Our target was an alkylhydroperoxidase from Pseudomonadota, and our binder was a nanobody. The site was a helical surface that mixed charged and polar side chains with aliphatic and aromatic ones.

The target sequence: MTDMHAPVTHEQNDPELIGHLGQVHPMMETRGLAPSLSALIELRASQINQCAYCVNMHVTEARKAGVPQEKLDKVIVWRHTNTFDDAERAVLAWTEALTKLDHHTDYASLRGTLRQHFSEHEITIITTDIAMINMWNRIQVSKH

The starting nanobody: EVQLVESGGGLVQAGGSLRLSCVASGISFKNRTLAWYRQPPGNERDWVATIGYMFTAQADSVKGRFTVSRDNAKNTLYLQMNSLEPEDTATYYCWDDANQIWGQGTLVTVSS

Folding the sequences together gives this model.
Amino acid sequence: MTDMHAPVTHEQNDPELIGHLGQVHPMMETRGLAPSLSALIELRASQINQCAYCVNMHVTEARKAGVPQEKLDKVIVWRHTNTFDDAERAVLAWTEALTKLDHHTDYASLRGTLRQHFSEHEITIITTDIAMINMWNRIQVSKH
Amino acid sequence: EVQLVESGGGLVQAGGSLRLSCVASGISFKNRTLAWYRQPPGNERDWVATIGYMFTAQADSVKGRFTVSRDNAKNTLYLQMNSLEPEDTATYYCWDDANQIWGQGTLVTVSS
């Protein structure tokens, strides 16, 4: 049976290629990105990109990393709560900016806020994590 | 150096089940791309299953019967093999993509 509208299961078709894409993540873990911060980045980007599989996965991983349920419930409205500290808020703003890519975004201002909390190396790792989850969101959403 | 050690192989009747394990020293399996391959007697190694960052995949010949998984707390990769057939007889190998290394292998024999 061939359904012309059936999703393409990329990992089934080329597990080596898809597997190699994933090897960035163990490397990023060794560079000191806190698992709780990574969980917020990945959950928020996945919500914006509306990846159901990704949201489920990142909620599960965030709970394993000890992120309180209150934070998970409120990530989607982070601007309007007092749940997140200034460093987390800077990262969430950066995550939204790099996910939406609005033409008028002031990246320099957002980056200045990040520098108040993170080294340039940490900002590189944060930025790379945002880019990687957006890539995975696209791969997964393509299967909707 | 990283070493991979498989276990859980043995003799089993057709229709039966086995669970293979692979443990590693020197690396964490979390989020890593790992795979199972098998080598039937007198043949080349064939891909069986892969687990990666956000996915698992299985060869068509084992889809629905074999499941790859990992337990990060135990740093262990598993292959759950159900509904085994004589054609599944092979030495099964664990493979770590990042270091491009194989384990020693564990023999599975499925009797008819």

Every structure and every change in binding here came from prediction, and none from measurement. Residues were numbered sequentially along each chain, not by an antibody scheme. Each mutant was built from, and compared with, the best design so far, which we will call the template.

## Mutant 1: R32→V and T50→G

R32 in CDR1 only brushed target Q23 and P26, and T50 in CDR2 grazed target P15. With valine and glycine in their places, the mutant came out behind in the prediction. It had no reliable pose to inspect, and such faint original contacts did not explain the loss.

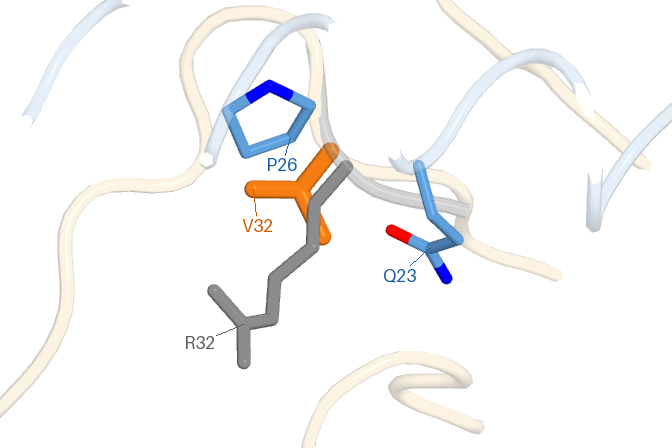
R32→V beside target Q23 and P26, with the old side chain in gray, the new one in orange and target residues in blue. Only one of the repeated predictions is pictured each time, with dashes for its possible hydrogen bonds; the description keeps to bonds found in a majority of the models.

## Mutant 2: M54→S

M54 in CDR2 lay against target Y53, C54, M57 and W136, and its backbone hydrogen-bonded to that tyrosine. With serine, the modelled interaction got weaker. The pose was uncertain, but a short polar side chain probably could not cover this largely nonpolar patch.

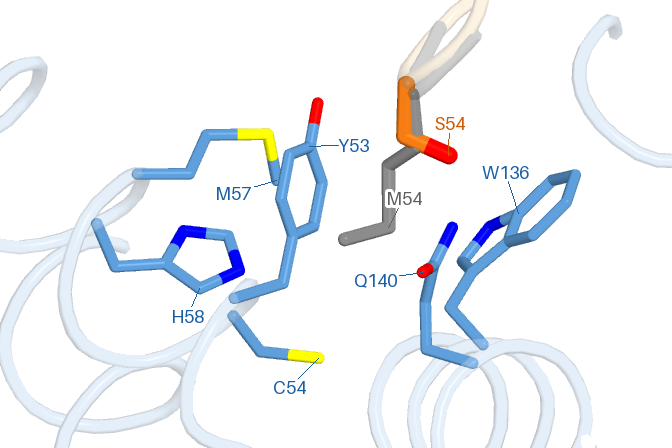
M54→S among target Y53, C54, M57 and W136.

## Mutant 3: Y53→L and Q58→A

The nanobody's own Y53, in CDR2, rested on target H25, M57 and W136, while the backbone of Q58 hydrogen-bonded to target Q12. This pair of substitutions underperformed in silico and gave no dependable structure. Leucine may have been a poor replacement for a flat ring, though either change could have been responsible.

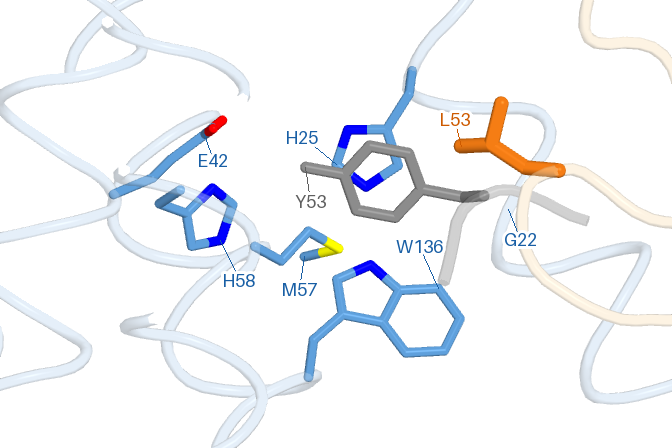
Y53→L near target H25, M57, H58 and W136.

## Mutant 4: N31→D and F55→Y

N31 in CDR1 hydrogen-bonded to target E29, and F55 in CDR2 sat against target E11, I18 and G19. The mutant was predicted to bind more weakly. Without a trustworthy pose, we could only suspect that aspartate repelled the glutamate, or that the added hydroxyl lacked room.

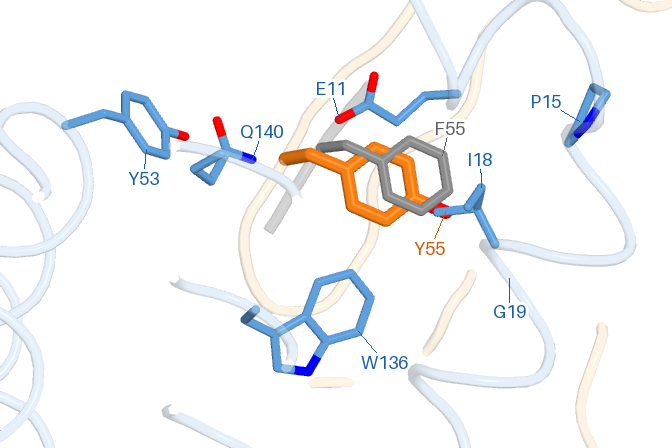
F55→Y near target E11, I18 and G19.

## Mutant 5: Y53→D and F55→Y

Here both CDR2 rings changed, one from the patch around target W136 and the other from beside target I18. The modelled interaction got far weaker, and no clear pose emerged. Burying a carboxylate among nonpolar groups is costly, which made aspartate a plausible cause, although it was not tested alone.

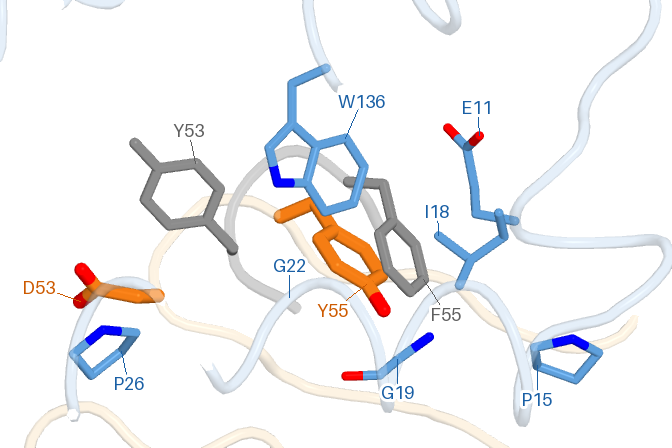
Y53→D and F55→Y with target I18, G19, G22 and W136.

## Mutant 6: Y53→H and A59→S

Histidine replaced the tyrosine lying on target H25, M57 and W136, and serine replaced a CDR2 alanine that skimmed target Q12. This mutant fell far behind in the prediction and could not be placed reliably. Perhaps a smaller, more polar ring suited the patch poorly, but the serine's share was unknown.

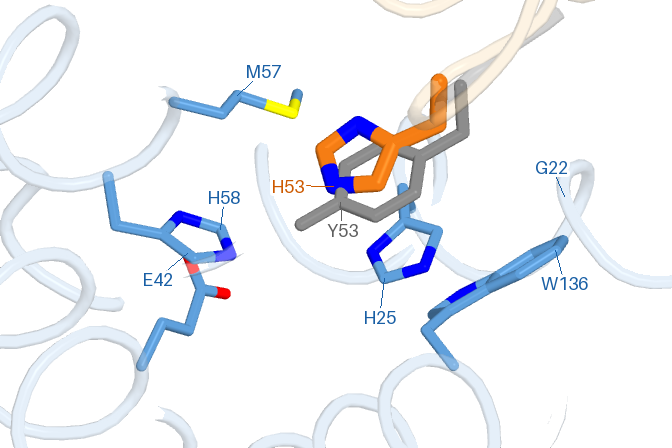
Y53→H near target H25, E42, M57 and W136.

## Mutant 7: T33→S and F55→Q

T33 in CDR1 sat on target G19 and hydrogen-bonded to its backbone and to target Q23. F55 covered neighbouring target I18. Swapping in serine and glutamine underperformed badly in silico, leaving the pose unresolved. Both changes removed nonpolar surface from the same helix, a possible reason for the loss.

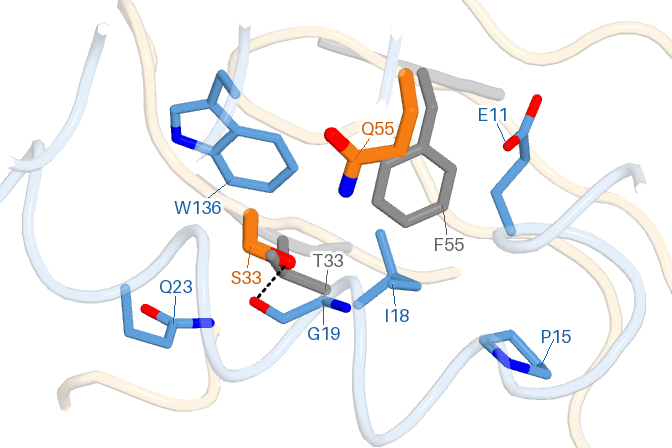
T33→S and F55→Q along target I18, G19 and Q23.

## Mutant 8: K30→R and F55→V

The template was still the starting design, where K30 in CDR1 only grazed target P26, E29 and E61, and F55 touched target E11, I18 and G19. The mutant was predicted to bind more tightly, and both substitutions were carried forward.

R30 formed a salt bridge with target E29, and V55 nestled against target I18 and W136. Nearby, N31 gained contact with target P26, framework W47 with target Q12, and binder Y53 with target G22. The charge pair, the compact hydrophobic side chain or both may have helped the loops settle.

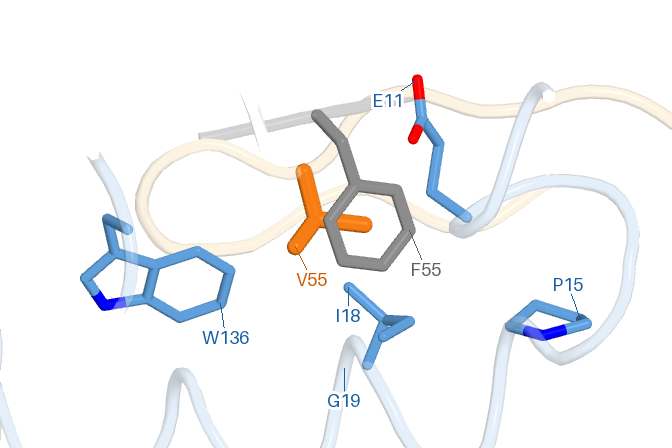
F55→V beside target I18, G19 and W136.

## Mutant 9: N31→R

In the new template, N31 leaned on target P26. With arginine there, the modelled interaction got stronger, and this mutant became the template. R31 made salt bridges with target E29 and E42. A long, positive side chain apparently suited these glutamates, which also fitted the earlier loss in the mutant carrying aspartate here.

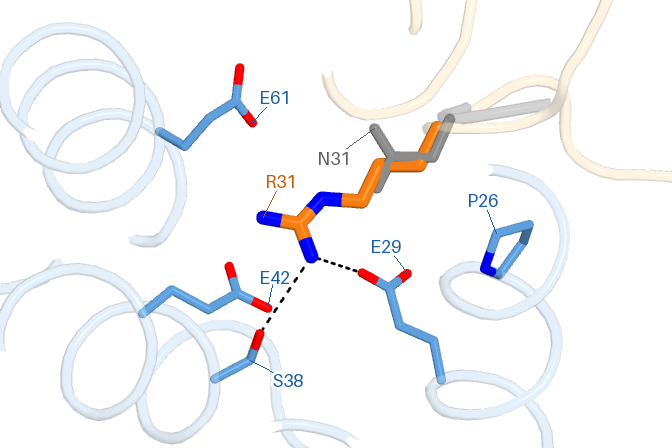
N31→R with target P26, E29, E42 and E61.

## Mutant 10: T33→L and T56→S

T33 still hydrogen-bonded to the backbone of target G19, while T56 in CDR2 hardly reached target E11. The pair came out far behind in the prediction. L33 touched target G19 and Q23 but had no hydroxyl to bond with the glycine. Framework D60 lost its hydrogen bond to target Q12, and CDR3 lost packing against target H20 and Q23. Leucine's bulk may have disturbed a close fit, though its effect was not isolated.

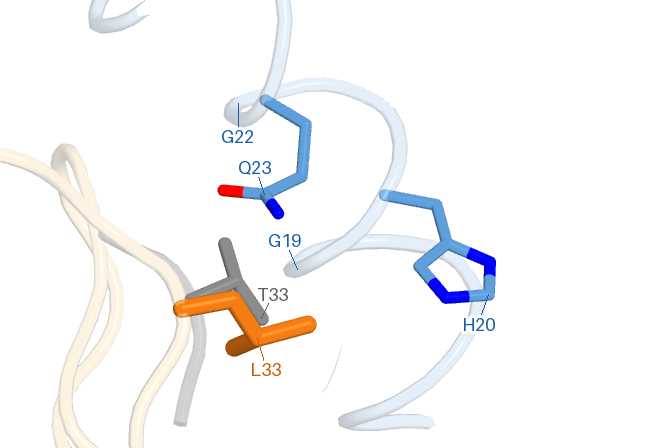
T33→L against target G19, H20, G22 and Q23.

## Mutant 11: D97→L

D97 in CDR3 both touched and hydrogen-bonded to target H20. Leucine left predicted binding about the same, so the template kept its aspartate. L97 still lay against the histidine, suggesting that nonpolar contact could roughly make up for the missing hydrogen bond.

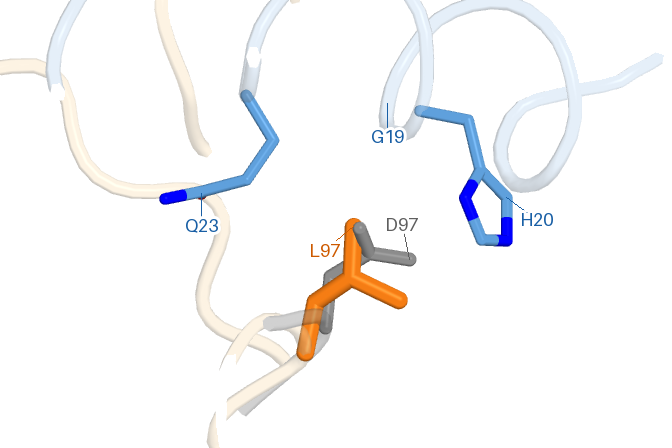
D97→L beside target G19, H20 and Q23.

## Mutant 12: Y53→F and D97→L

Binder Y53 by now touched target G22, H25, H58 and W136 and hydrogen-bonded to target E42, while D97 held target H20. This mutant outperformed the template in silico, and both substitutions were kept.

F53 retained those ring contacts and added target I133, and L97 reached target Q23 as well as H20. Because leucine alone had been neutral, phenylalanine appeared to make the difference, at least alongside it. Unlike leucine, aspartate or histidine at position 53, it offered a large nonpolar ring, and the tyrosine hydroxyl seemed dispensable.

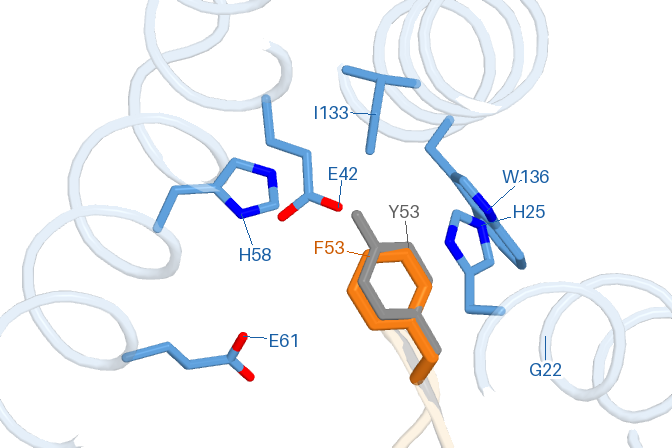
Y53→F among target G22, H25, H58, I133 and W136.

## Mutant 13: Q58→Y

Q58 in CDR2 now made only glancing contact with target Q12. With tyrosine, the modelled interaction was essentially unchanged, and the template stayed. The backbone of Y58 gained a hydrogen bond to target Q12 as D60 lost its own, possibly an even trade.

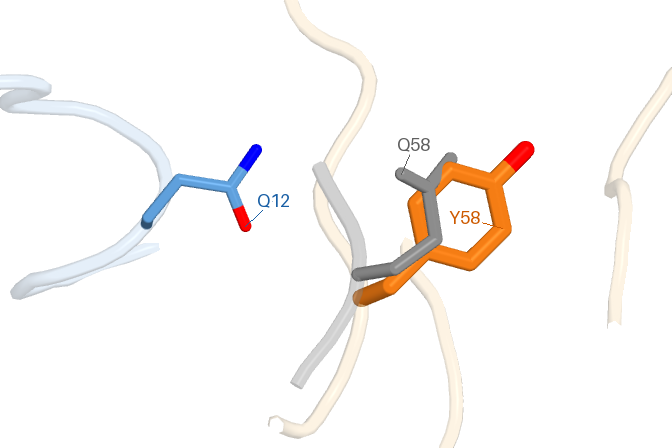
Q58→Y next to target Q12.

## Mutant 14: R32→S and N99→T

R32 brushed target Q23 and P26, and N99 in CDR3 had no lasting contact. The mutant came out about level in the prediction and was not adopted. The new residues were just as peripheral, so this arginine, unlike the one at position 31, seemed to contribute little.

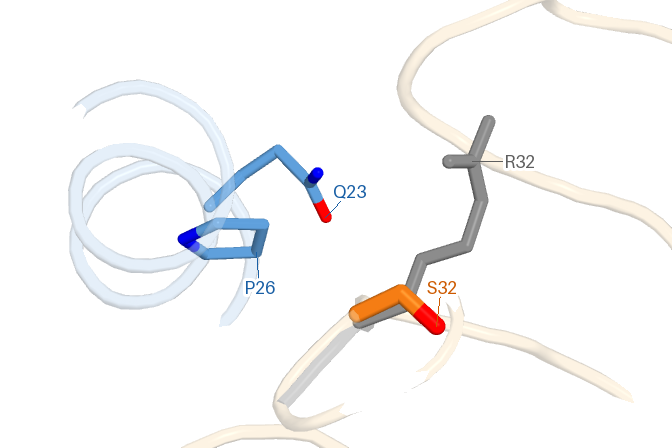
R32→S near target Q23 and P26.

## Mutant 15: R30→M and A59→Q

R30 held a salt bridge with target E29, whereas A59 skimmed target Q12. The mutant was predicted to bind far more weakly. M30 only grazed target P26 and E29, Q59 remained marginal, and L97 lost contact with target Q23. The missing charge pair was the likeliest explanation, although the two changes were not separated.

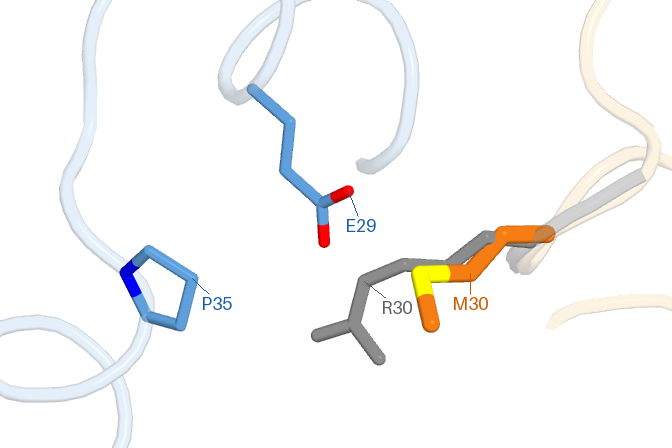
R30→M with target E29 and P35.

## Mutant 16: L97→W

L97 lay across target H20 and Q23. Tryptophan there underperformed in silico. It kept target Q23 but exchanged H20 for E16, and the binder's adjacent A98 lost its contact with target Q23. The large ring probably fitted this spot less well than leucine or aspartate had.

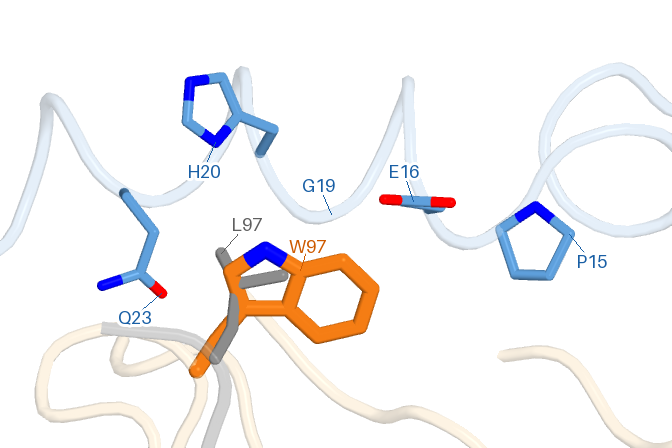
L97→W near target E16, H20 and Q23.

## Mutant 17: Q58→Y and Q100→D

Tyrosine again replaced the glutamine at the edge of target Q12, joined by aspartate at a CDR3 position with no steady partner. Predicted binding hardly moved, and neither change was kept. The backbones of Y58 and T56 bonded to target Q12, D60 let go of it, and D100 stayed unengaged. Rearranging these hydrogen bonds again seemed to matter little.

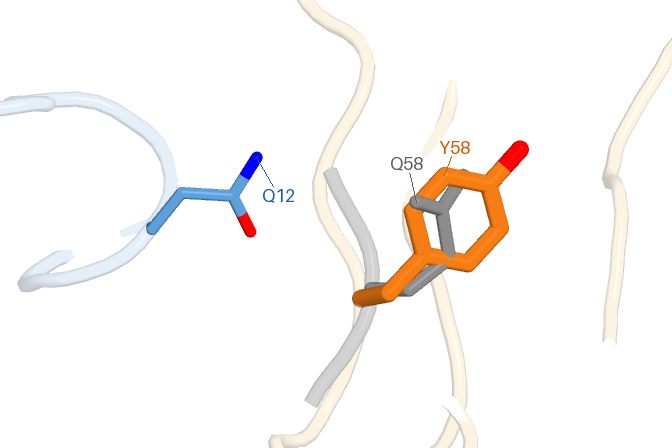
Q58→Y alongside target Q12.

## Mutant 18: T33→S and A57→S

T33 held target G19 and Q23, and A57 in CDR2 rested on target E11 and Q12. With two serines, the modelled interaction got weaker. Yet S33 kept its bonds and added one to target Q23, and S57 bonded to the backbone of target E11. The cost may have lain elsewhere: R31 lost the salt bridge it had by then formed with target E61, V55 left target I18, and L97 left target Q23. New hydrogen bonds did not guarantee a better prediction.

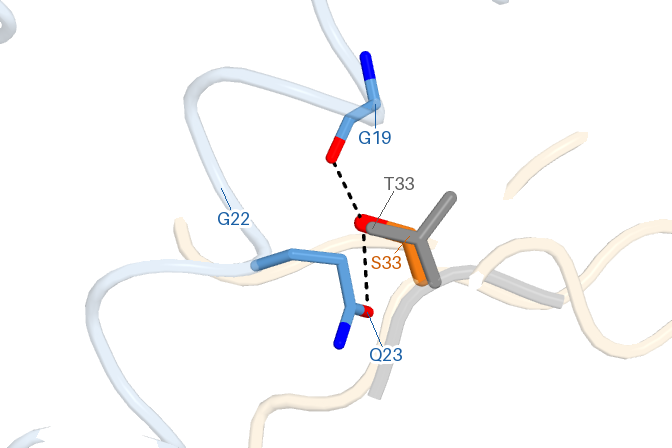
T33→S against target G19, G22 and Q23.

## What the predictions favored

The best design was mutant 12, carrying K30→R, N31→R, Y53→F, F55→V and D97→L. It had a confidently modelled interface and was predicted to bind far more tightly than the start.

Its sequence: EVQLVESGGGLVQAGGSLRLSCVASGISFRRRTLAWYRQPPGNERDWVATIGFMVTAQADSVKGRFTVSRDNAKNTLYLQMNSLEPEDTATYYCWDLANQIWGQGTLVTVSS

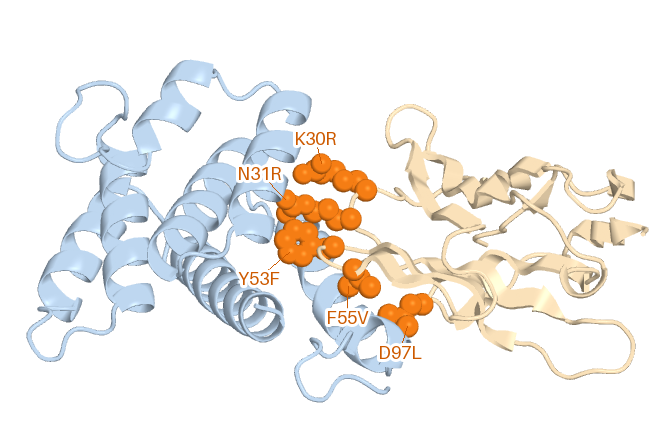
The whole final complex, with the target in pale blue, the binder in pale orange and side chains that differ from the start as orange spheres.

So what did this target want? In CDR1, the predictions favored arginines at positions 30 and 31, facing target E29, E42 and E61, and threonine at 33, close against target G19. In CDR2, they favored a hydrophobic centre: phenylalanine at 53 and methionine at 54 around target W136, with compact valine at 55 on target I18. Binder W47, A57 and D60 supported the edge near target Q12, and leucine at 97 covered target H20 and Q23. Binder positions 32, 58, 99 and 100 tolerated some change without benefit.

The predictions disfavored serine at binder position 54 and tryptophan at 97. With less certainty, since these changes came in pairs, they also argued against removing the positive charge at 30, putting an acid at 31, replacing the threonine at 33, or making 53 smaller or more polar.